Researcher: The design is a nanobody against a DUF1877 family protein from Paenibacillaceae.

Target: MSSEMINSSYYVGFEGEPELTLIYENLNDRYELRLWNGYFETLLDCMFEQVTDQSGILYEYSIYEGWYEESPWEIKNIKEAIQLFKSFDATKLTEDRVKVSKNIIATLPALASDIVTFLEQAITNGNRVFIVYE

Starting design: EVQLLESGGGEVQPGGSLRLSCAASGFTFSRHAMSWYRQAPGKQREWVSVIFAGGRTDYAESVKGRFTISRDNAKNTLYLQMSSLRAEDTAVYYCAKSRGGSTLIRGLYWGQGTLVTVKP

Predicted complex (target, then binder):
């Protein structure tokens, strides 16, 4: 697997921390978006306040199942996932919800955008997307 | 069952020091971010410090340079070394973890708390 097909920008500096990877494959290539699991949790926590009950990723996260229980875990409805991450609105973050680190919060808009791009590329090619938690 | 047991609180004079401990069980301690929060009488509980699974730390501005968070994964114990204590540090201090374990935004598990009193 080529390193050019792996984006690990959101894991740099978190060596030793739990990692979460979005993965899809086409015929000869494997594409990975690797991130510190805490970025993913922070992003989902923020969106949890911004949306009503949803199925898929947000539901599984809310009950700590999905990729926490079975990894790799398939994103069954990629269009729903795209809409979820598109709904992220950084202007709705409050200090009470995000007091842990301003650097983590500042990274979330770019991460949400890159997740959307990753998912859009996968669905354009008809690929299945998986979450790997390790 | 997740259990978090704080200890080490007490009374000190301004400028004094205390070391708080939190004994943890019921989860894989080494894979979890752990934090300290505190609650002064009549105020909301506020974040004090975090230590992540990989050892990175961060602190509330009001305690930077005076408090040091650390962990001993072999003993499943979280620590807070407090120095240069001030009257405004008087609070019940709580050990915390989130359910997911990598962040503390959803810190749903708390210990019982340990009281720190800094006398005027």
């Amino acid at each position: 697997m080529s390193s050019e097909m792996i984006n690990s920008s959101y894991y740099v500096g978190f060596e030793g921390e739990p990692e979460l990877t979005l993965i899809y494959e086409n015929l000869n290539d494997r594409y990975e978006l690797r991130l510190w699991n805490g970025y993913f949790e922070t992003l989902l926590d923020c969106m949890f306040e911004q949306v009503t009950d949803q199925s898929g990723i947000l539901y599984e996260y809310s009950i700590y199942e999905g990729w926490y229980e079975e990894s790799p875990w398939e994103i069954k409805n990629i269009k729903e996932a795209i809409q979820l991450f598109k709904s992220f609105d950084a202007t709705k973050l409050t200090e009470d919800r995000v007091k842990v680190s301003k650097n983590i919060i500042a990274t979330l808009p770019a991460l949400a955008s890159d997740i959307v791009t990753f998912l859009e590329q996968a669905i354009t090619n008809g690929n299945r997307v998986f979450i790997v938690y390790e | 069952e997740v259990q978090l047991l704080e200890s080490g609180g007490g009374e000190v004079q301004p400028g004094g020091s205390l070391r708080l401990s939190c004994a943890a069980s019921g989860f894989t301690f080494s894979r979890h971010a752990m934090s300290w929060y505190r609650q002064a009488p009549g105020k909301q509980r506020e974040w004090v410090s975090v230590i992540f699974a990989g050892g990175r730390t961060d602190y509330a501005e009001s305690v930077k340079g005076r408090f040091t968070i650390s962990r001993d994964n072999a003993k499943n114990t979280l620590y807070l070394q407090m120095s240069s204590l001030r009257a405004e540090d008087t609070a019940v201090y709580y050990c915390a973890k989130s359910r997911g374990g990598s962040t503390l935004i959803r810190g749903l598990y708390w210990g019982q708390g340990t009281l720190v009193t800094v006398k005027p």

How does it sit?

Modeller: Structures and binding outcomes here are all predictions from a modelled interface, not measurements. In CDR2, Phe52 rests against target Trp36, while its neighbours hydrogen-bond to target Gly13 and Glu17. CDR3 lies along target Asn37 to Asp45, and framework Trp47 touches target Lys99. Each step modifies the template, the best design so far.

Researcher: What does p.Phe52His + p.Arg99Trp do?

Modeller: Predicted binding is much weaker. Phe52 lay against target Trp36, and Arg99 against target Tyr64. The variant has no reliable placement, and neither swap can be singled out.

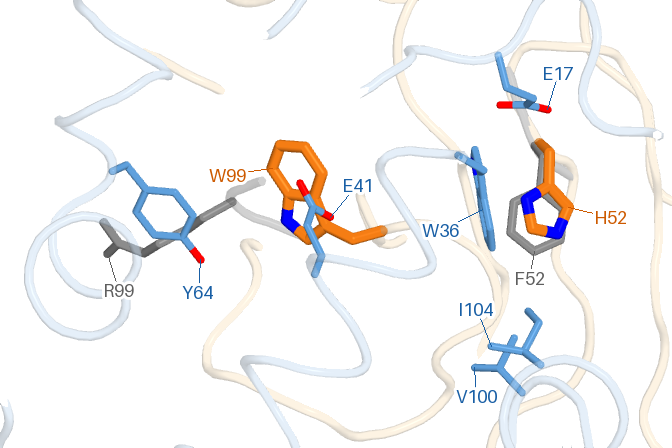
Swaps p.Phe52His + p.Arg99Trp, old side chains gray and new orange, near target Trp36 and Tyr64 in blue. Throughout, dashed lines are the polar contacts of just the one model drawn; the text counts only contacts that most of the models share.

Researcher: And p.Phe52Arg alone?

Modeller: The modelled interaction gets much weaker, and the pose is uncertain. A flexible, charged side chain probably substitutes poorly for a ring beside target Trp36.

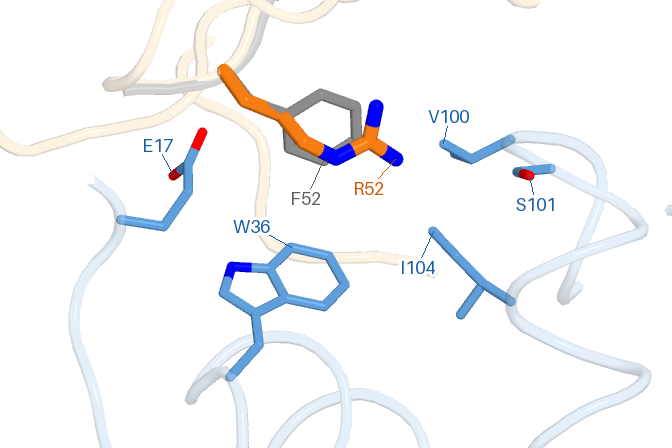
Swap p.Phe52Arg near target Trp36, laid onto the template's pose.

Researcher: What about p.Ser102Arg + p.Ile105Val?

Modeller: Predicted binding is weaker. Ser102 hydrogen-bonded to target Asn37 and Glu41, and binder Ile105 touched target Thr42 and Asp45. Without a dependable pose, the cause stays open.

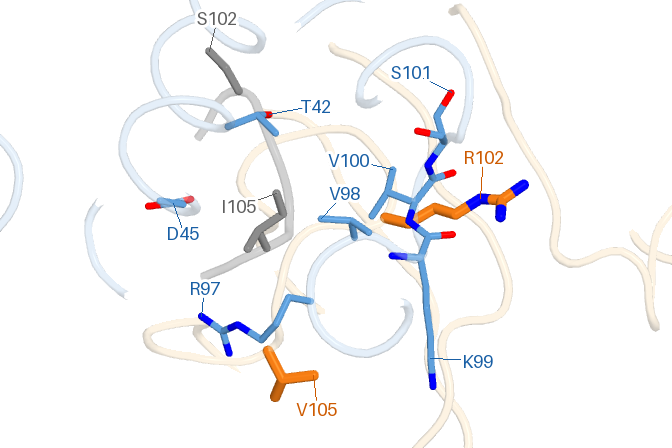
Swaps p.Ser102Arg + p.Ile105Val near target Thr42 and Asp45, on the template's pose.

Researcher: How does p.Gly101Gln fare?

Modeller: Predicted binding is much stronger, making this the template. Glycine only grazed target Glu41; glutamine makes a backbone hydrogen bond with it. The binder shifts, adding CDR2 contacts with target Glu17 and Pro18, while Arg99 leaves target Tyr64 and Ser102 leaves target Asn37. The benefit may come from this overall reseating.

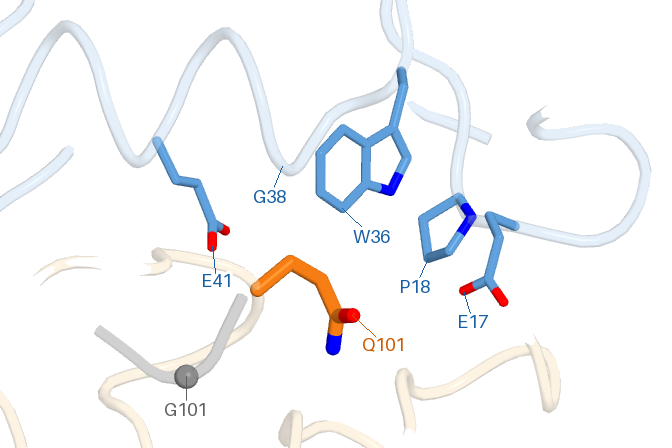
Swap p.Gly101Gln near target Pro18 and Glu41, in the new pose.

Researcher: What happens with p.Phe52Ile?

Modeller: The modelled interaction gets much weaker, with no trustworthy pose. Isoleucine is hydrophobic too, so target Trp36 seems to favor phenylalanine's flat ring specifically.

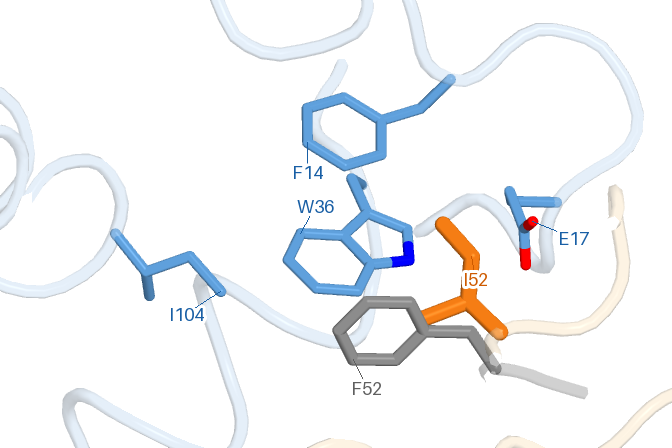
Swap p.Phe52Ile near target Phe14 and Trp36.

Researcher: And p.Ser102His?

Modeller: Predicted binding is far weaker. Serine hydrogen-bonded to target Asp45; histidine bonds to target Asn37 and Glu41 in a shifted pose. Binder Arg99 loses its salt bridge to target Asp45, suggesting that extra bulk displaces the loop.

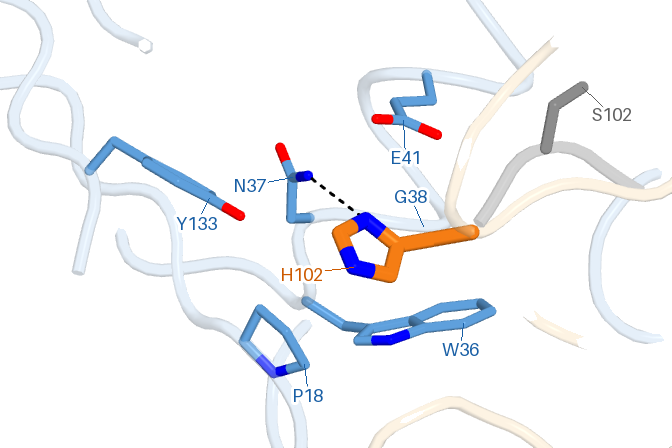
Swap p.Ser102His near target Asn37 and Glu41, in the variant's pose.

Researcher: What about p.Gly55His + p.Ser102His?

Modeller: Again, predicted binding is much weaker. His55 keeps the backbone bond to target Glu17, and His102 reaches target Tyr133. But the pose shifts, and binder positions 99 and 102 again lose their links to target Asp45.

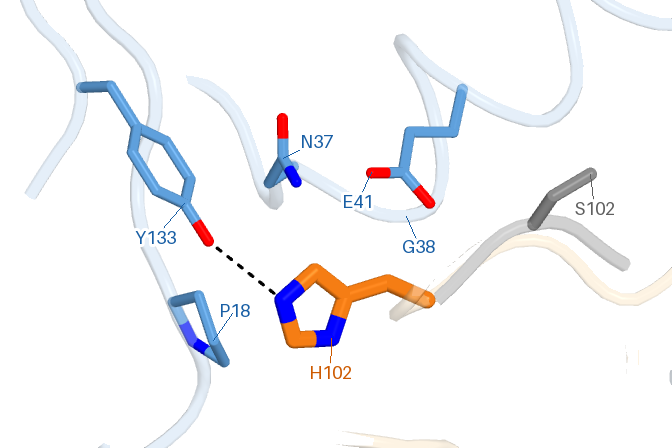
Swap p.Ser102His near target Glu41 and Tyr133, in the variant's pose.

Researcher: How about p.Gly55Asp + p.Arg56Gly + p.Leu104Lys + p.Ile105Leu?

Modeller: The modelled interaction gets far weaker, and placement is unreliable. The swaps remove Arg56's side chain from target Phe14 and Glu17, and put charge where Leu104 met target Thr42, Asp45 and Cys46. Asp55 might also repel target Glu17, but these effects cannot be separated.

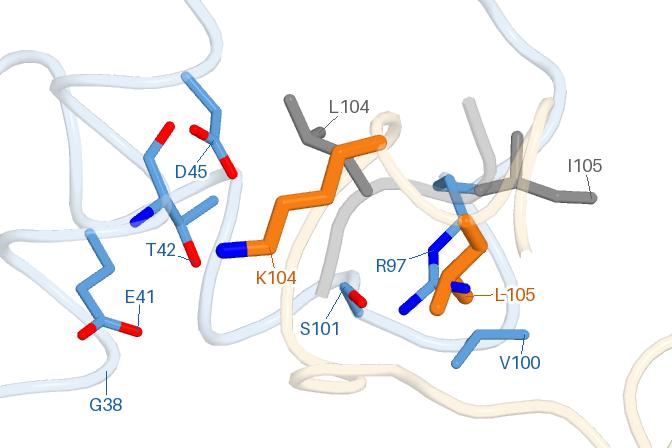
Swaps p.Leu104Lys + p.Ile105Leu near target Thr42 and Asp45, on the template's pose.

Researcher: What does p.Gly54Arg do?

Modeller: Predicted binding is about the same, so the template stays. Arginine keeps the backbone bond to target Glu17 and adds contact along target Gly16 to Pro18, apparently without net benefit.

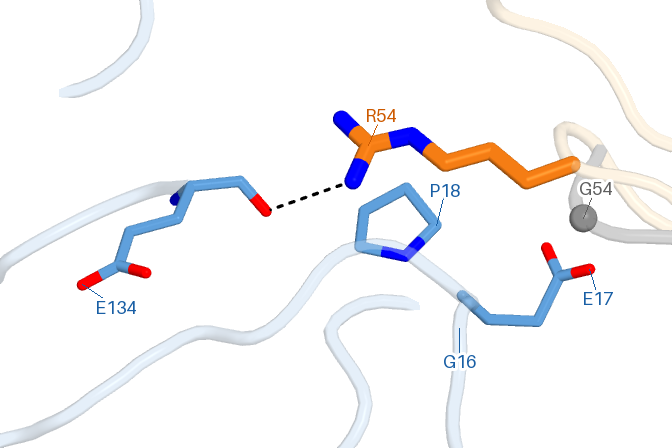
Swap p.Gly54Arg near target Gly16, Glu17 and Pro18.

Researcher: And p.Thr103Leu + p.Arg106Ser?

Modeller: The modelled interaction gets stronger, and both swaps enter the template. Thr103 hydrogen-bonded to target Ser101; leucine instead nestles among target Trp36, Thr42, Val100 and Ile104, a largely hydrophobic patch. CDR3 gains backbone bonds to target Arg97 and Lys99. Ser106 replaces a salt bridge to target Glu49 with a hydrogen bond. Better burial is plausible, though neither swap is isolated.

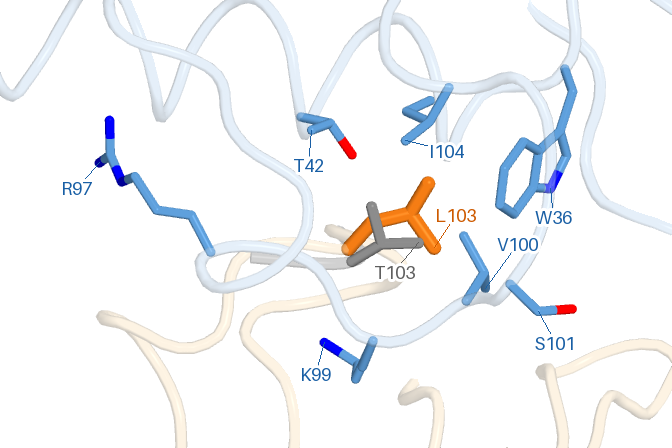
Swap p.Thr103Leu near target Trp36, Val100 and Ile104.

Researcher: What comes of p.Gln101Phe + p.Leu103Val?

Modeller: Much weaker predicted binding. Both positions keep their backbone bonds, but the shorter valine no longer reaches target Ile104. Binder Gly54 and Gly55 also lose their bonds to target Glu17, so the disturbance seems to spread to CDR2.

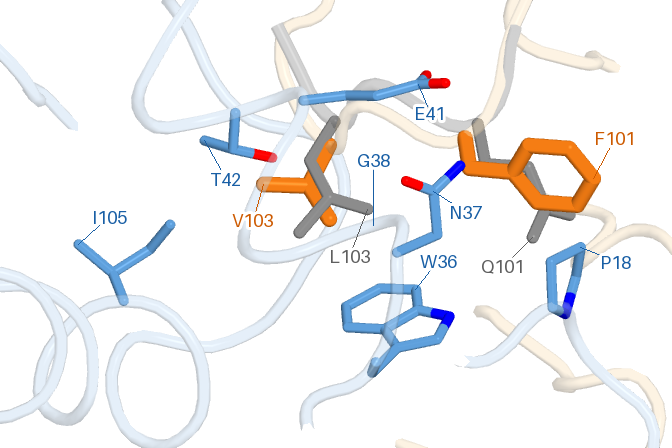
Swaps p.Gln101Phe + p.Leu103Val near target Pro18, Trp36 and Glu41.

Researcher: How about p.Leu108Asn?

Modeller: The modelled interaction is essentially unchanged. Packing against target Lys99 becomes a hydrogen bond, apparently an even trade. The template keeps leucine.

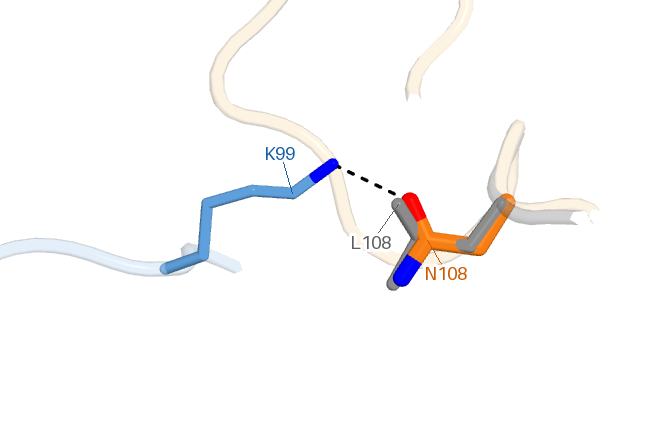
Swap p.Leu108Asn beside target Lys99.

Researcher: And p.Asp58Pro + p.Tyr59Trp + p.Leu103Ile + p.Leu104Arg?

Modeller: Predicted binding is weaker at this step. Pro58 loses aspartate's hydrogen bonds to target Ser101, Ile103 leaves target Trp36, and CDR3's backbone bonds to target Lys99 disappear. Arg104's new salt bridge to target Glu49 apparently cannot compensate.

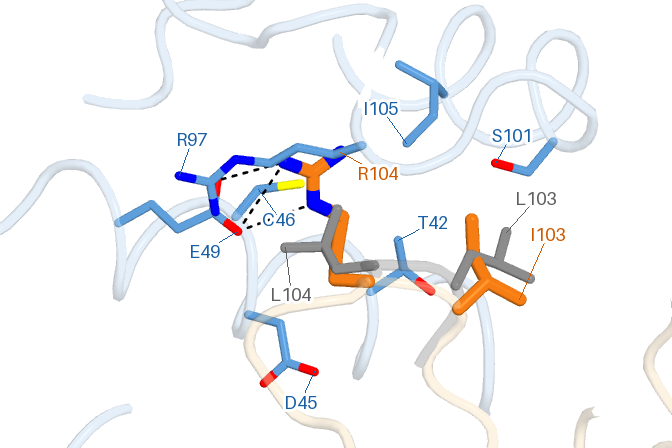
Swaps p.Leu103Ile + p.Leu104Arg near target Thr42 and Glu49.

Researcher: What does p.Ser98Pro do?

Modeller: The modelled interaction gets much weaker. Serine's hydrogen bond to target Lys99 goes, as do those from binder Gly54 and Gly55 to target Glu17. Proline's rigid backbone may distort the base of CDR3.

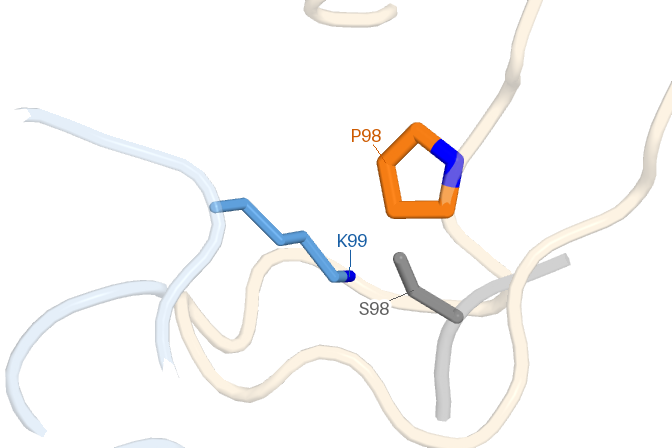
Swap p.Ser98Pro beside target Lys99.

Researcher: What about p.Asp58His + p.Arg99Tyr + p.Leu104Gln + p.Leu108Glu?

Modeller: Predicted binding is far weaker, with no credible pose. Tyrosine cannot keep Arg99's salt bridge to target Asp45, and glutamine is more polar than the leucine beside target Cys46. Any of the swaps could contribute.

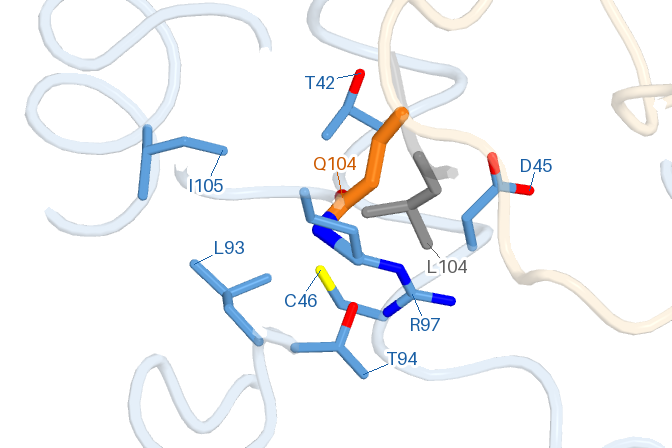
Swap p.Leu104Gln near target Thr42, Asp45 and Cys46.

Researcher: And p.Arg56Asn + p.Leu108Asn?

Modeller: Predicted binding holds roughly level, and the template stays. Asn56 loses contact with target Phe14 but preserves the bonds to target Gly13 and Glu17, while Asn108 again bonds to target Lys99. Arg56's charge therefore looks dispensable.

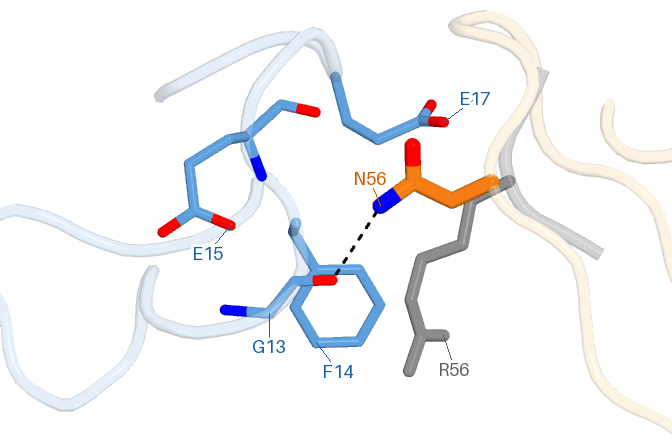
Swap p.Arg56Asn near target Gly13, Phe14 and Glu17.

Researcher: How does p.Ala33Ile + p.Ala53Thr + p.Asp58Glu + p.Ile105Val fare?

Modeller: The modelled interaction gets stronger, and this becomes the template. In CDR1, Ile33 reaches target Trp36, where alanine made no steady contact. Val105 keeps the backbone bond to target Arg97 and adds contact with target Lys99. Thr53 still bonds to target Glu17, whereas Glu58 gives up the bonds to target Ser101. Added hydrophobic packing may explain the gain, but no single swap can take credit.

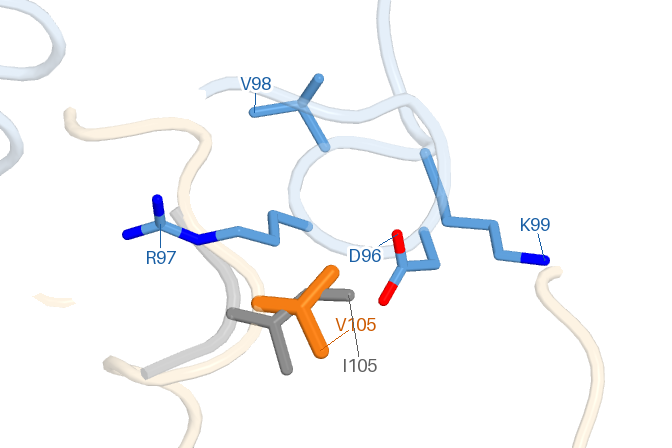
Swap p.Ile105Val near target Arg97, Val98 and Lys99.

Researcher: Which design is best overall?

Modeller: The one carrying p.Ala33Ile + p.Ala53Thr + p.Asp58Glu + p.Gly101Gln + p.Thr103Leu + p.Ile105Val + p.Arg106Ser. Its predicted binding is much stronger than the starting design's, and its interface is modelled with confidence.

Final design: EVQLLESGGGEVQPGGSLRLSCAASGFTFSRHIMSWYRQAPGKQREWVSVIFTGGRTEYAESVKGRFTISRDNAKNTLYLQMSSLRAEDTAVYYCAKSRGQSLLVSGLYWGQGTLVTVKP

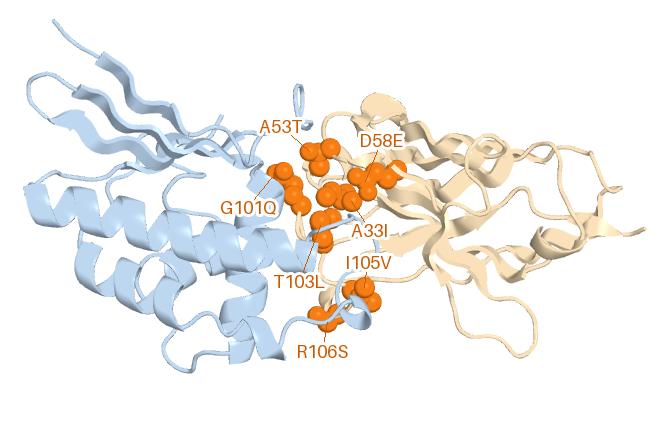
The final complex, target pale blue and binder pale orange, with side chains changed from the start as orange spheres.

Researcher: What does this target want from a binder?

Modeller: The predictions favor hydrophobic cover for target Trp36: phenylalanine at binder position 52, joined by Leu103 and Ile33, though those each arrived with other swaps. They also favor backbone hydrogen bonds from binder positions 53 to 56 to target Glu17, with some side-chain freedom at 54 and 56.

In CDR3, they favor Gln101 against target Glu41, positive Arg99 and small, polar Ser102 at target Asp45, and nonpolar Leu104 by target Thr42 and Cys46. Binder Val105 pairs its backbone with target Arg97, and Ser106 offers target Glu49 a hydrogen bond.

They argue against replacing binder Phe52, adding bulk at 102 or putting proline at 98. New contacts alone are a poor guide: several variants gain some while loosening the hold on target Glu17 or Asp45, and their predicted binding is much weaker.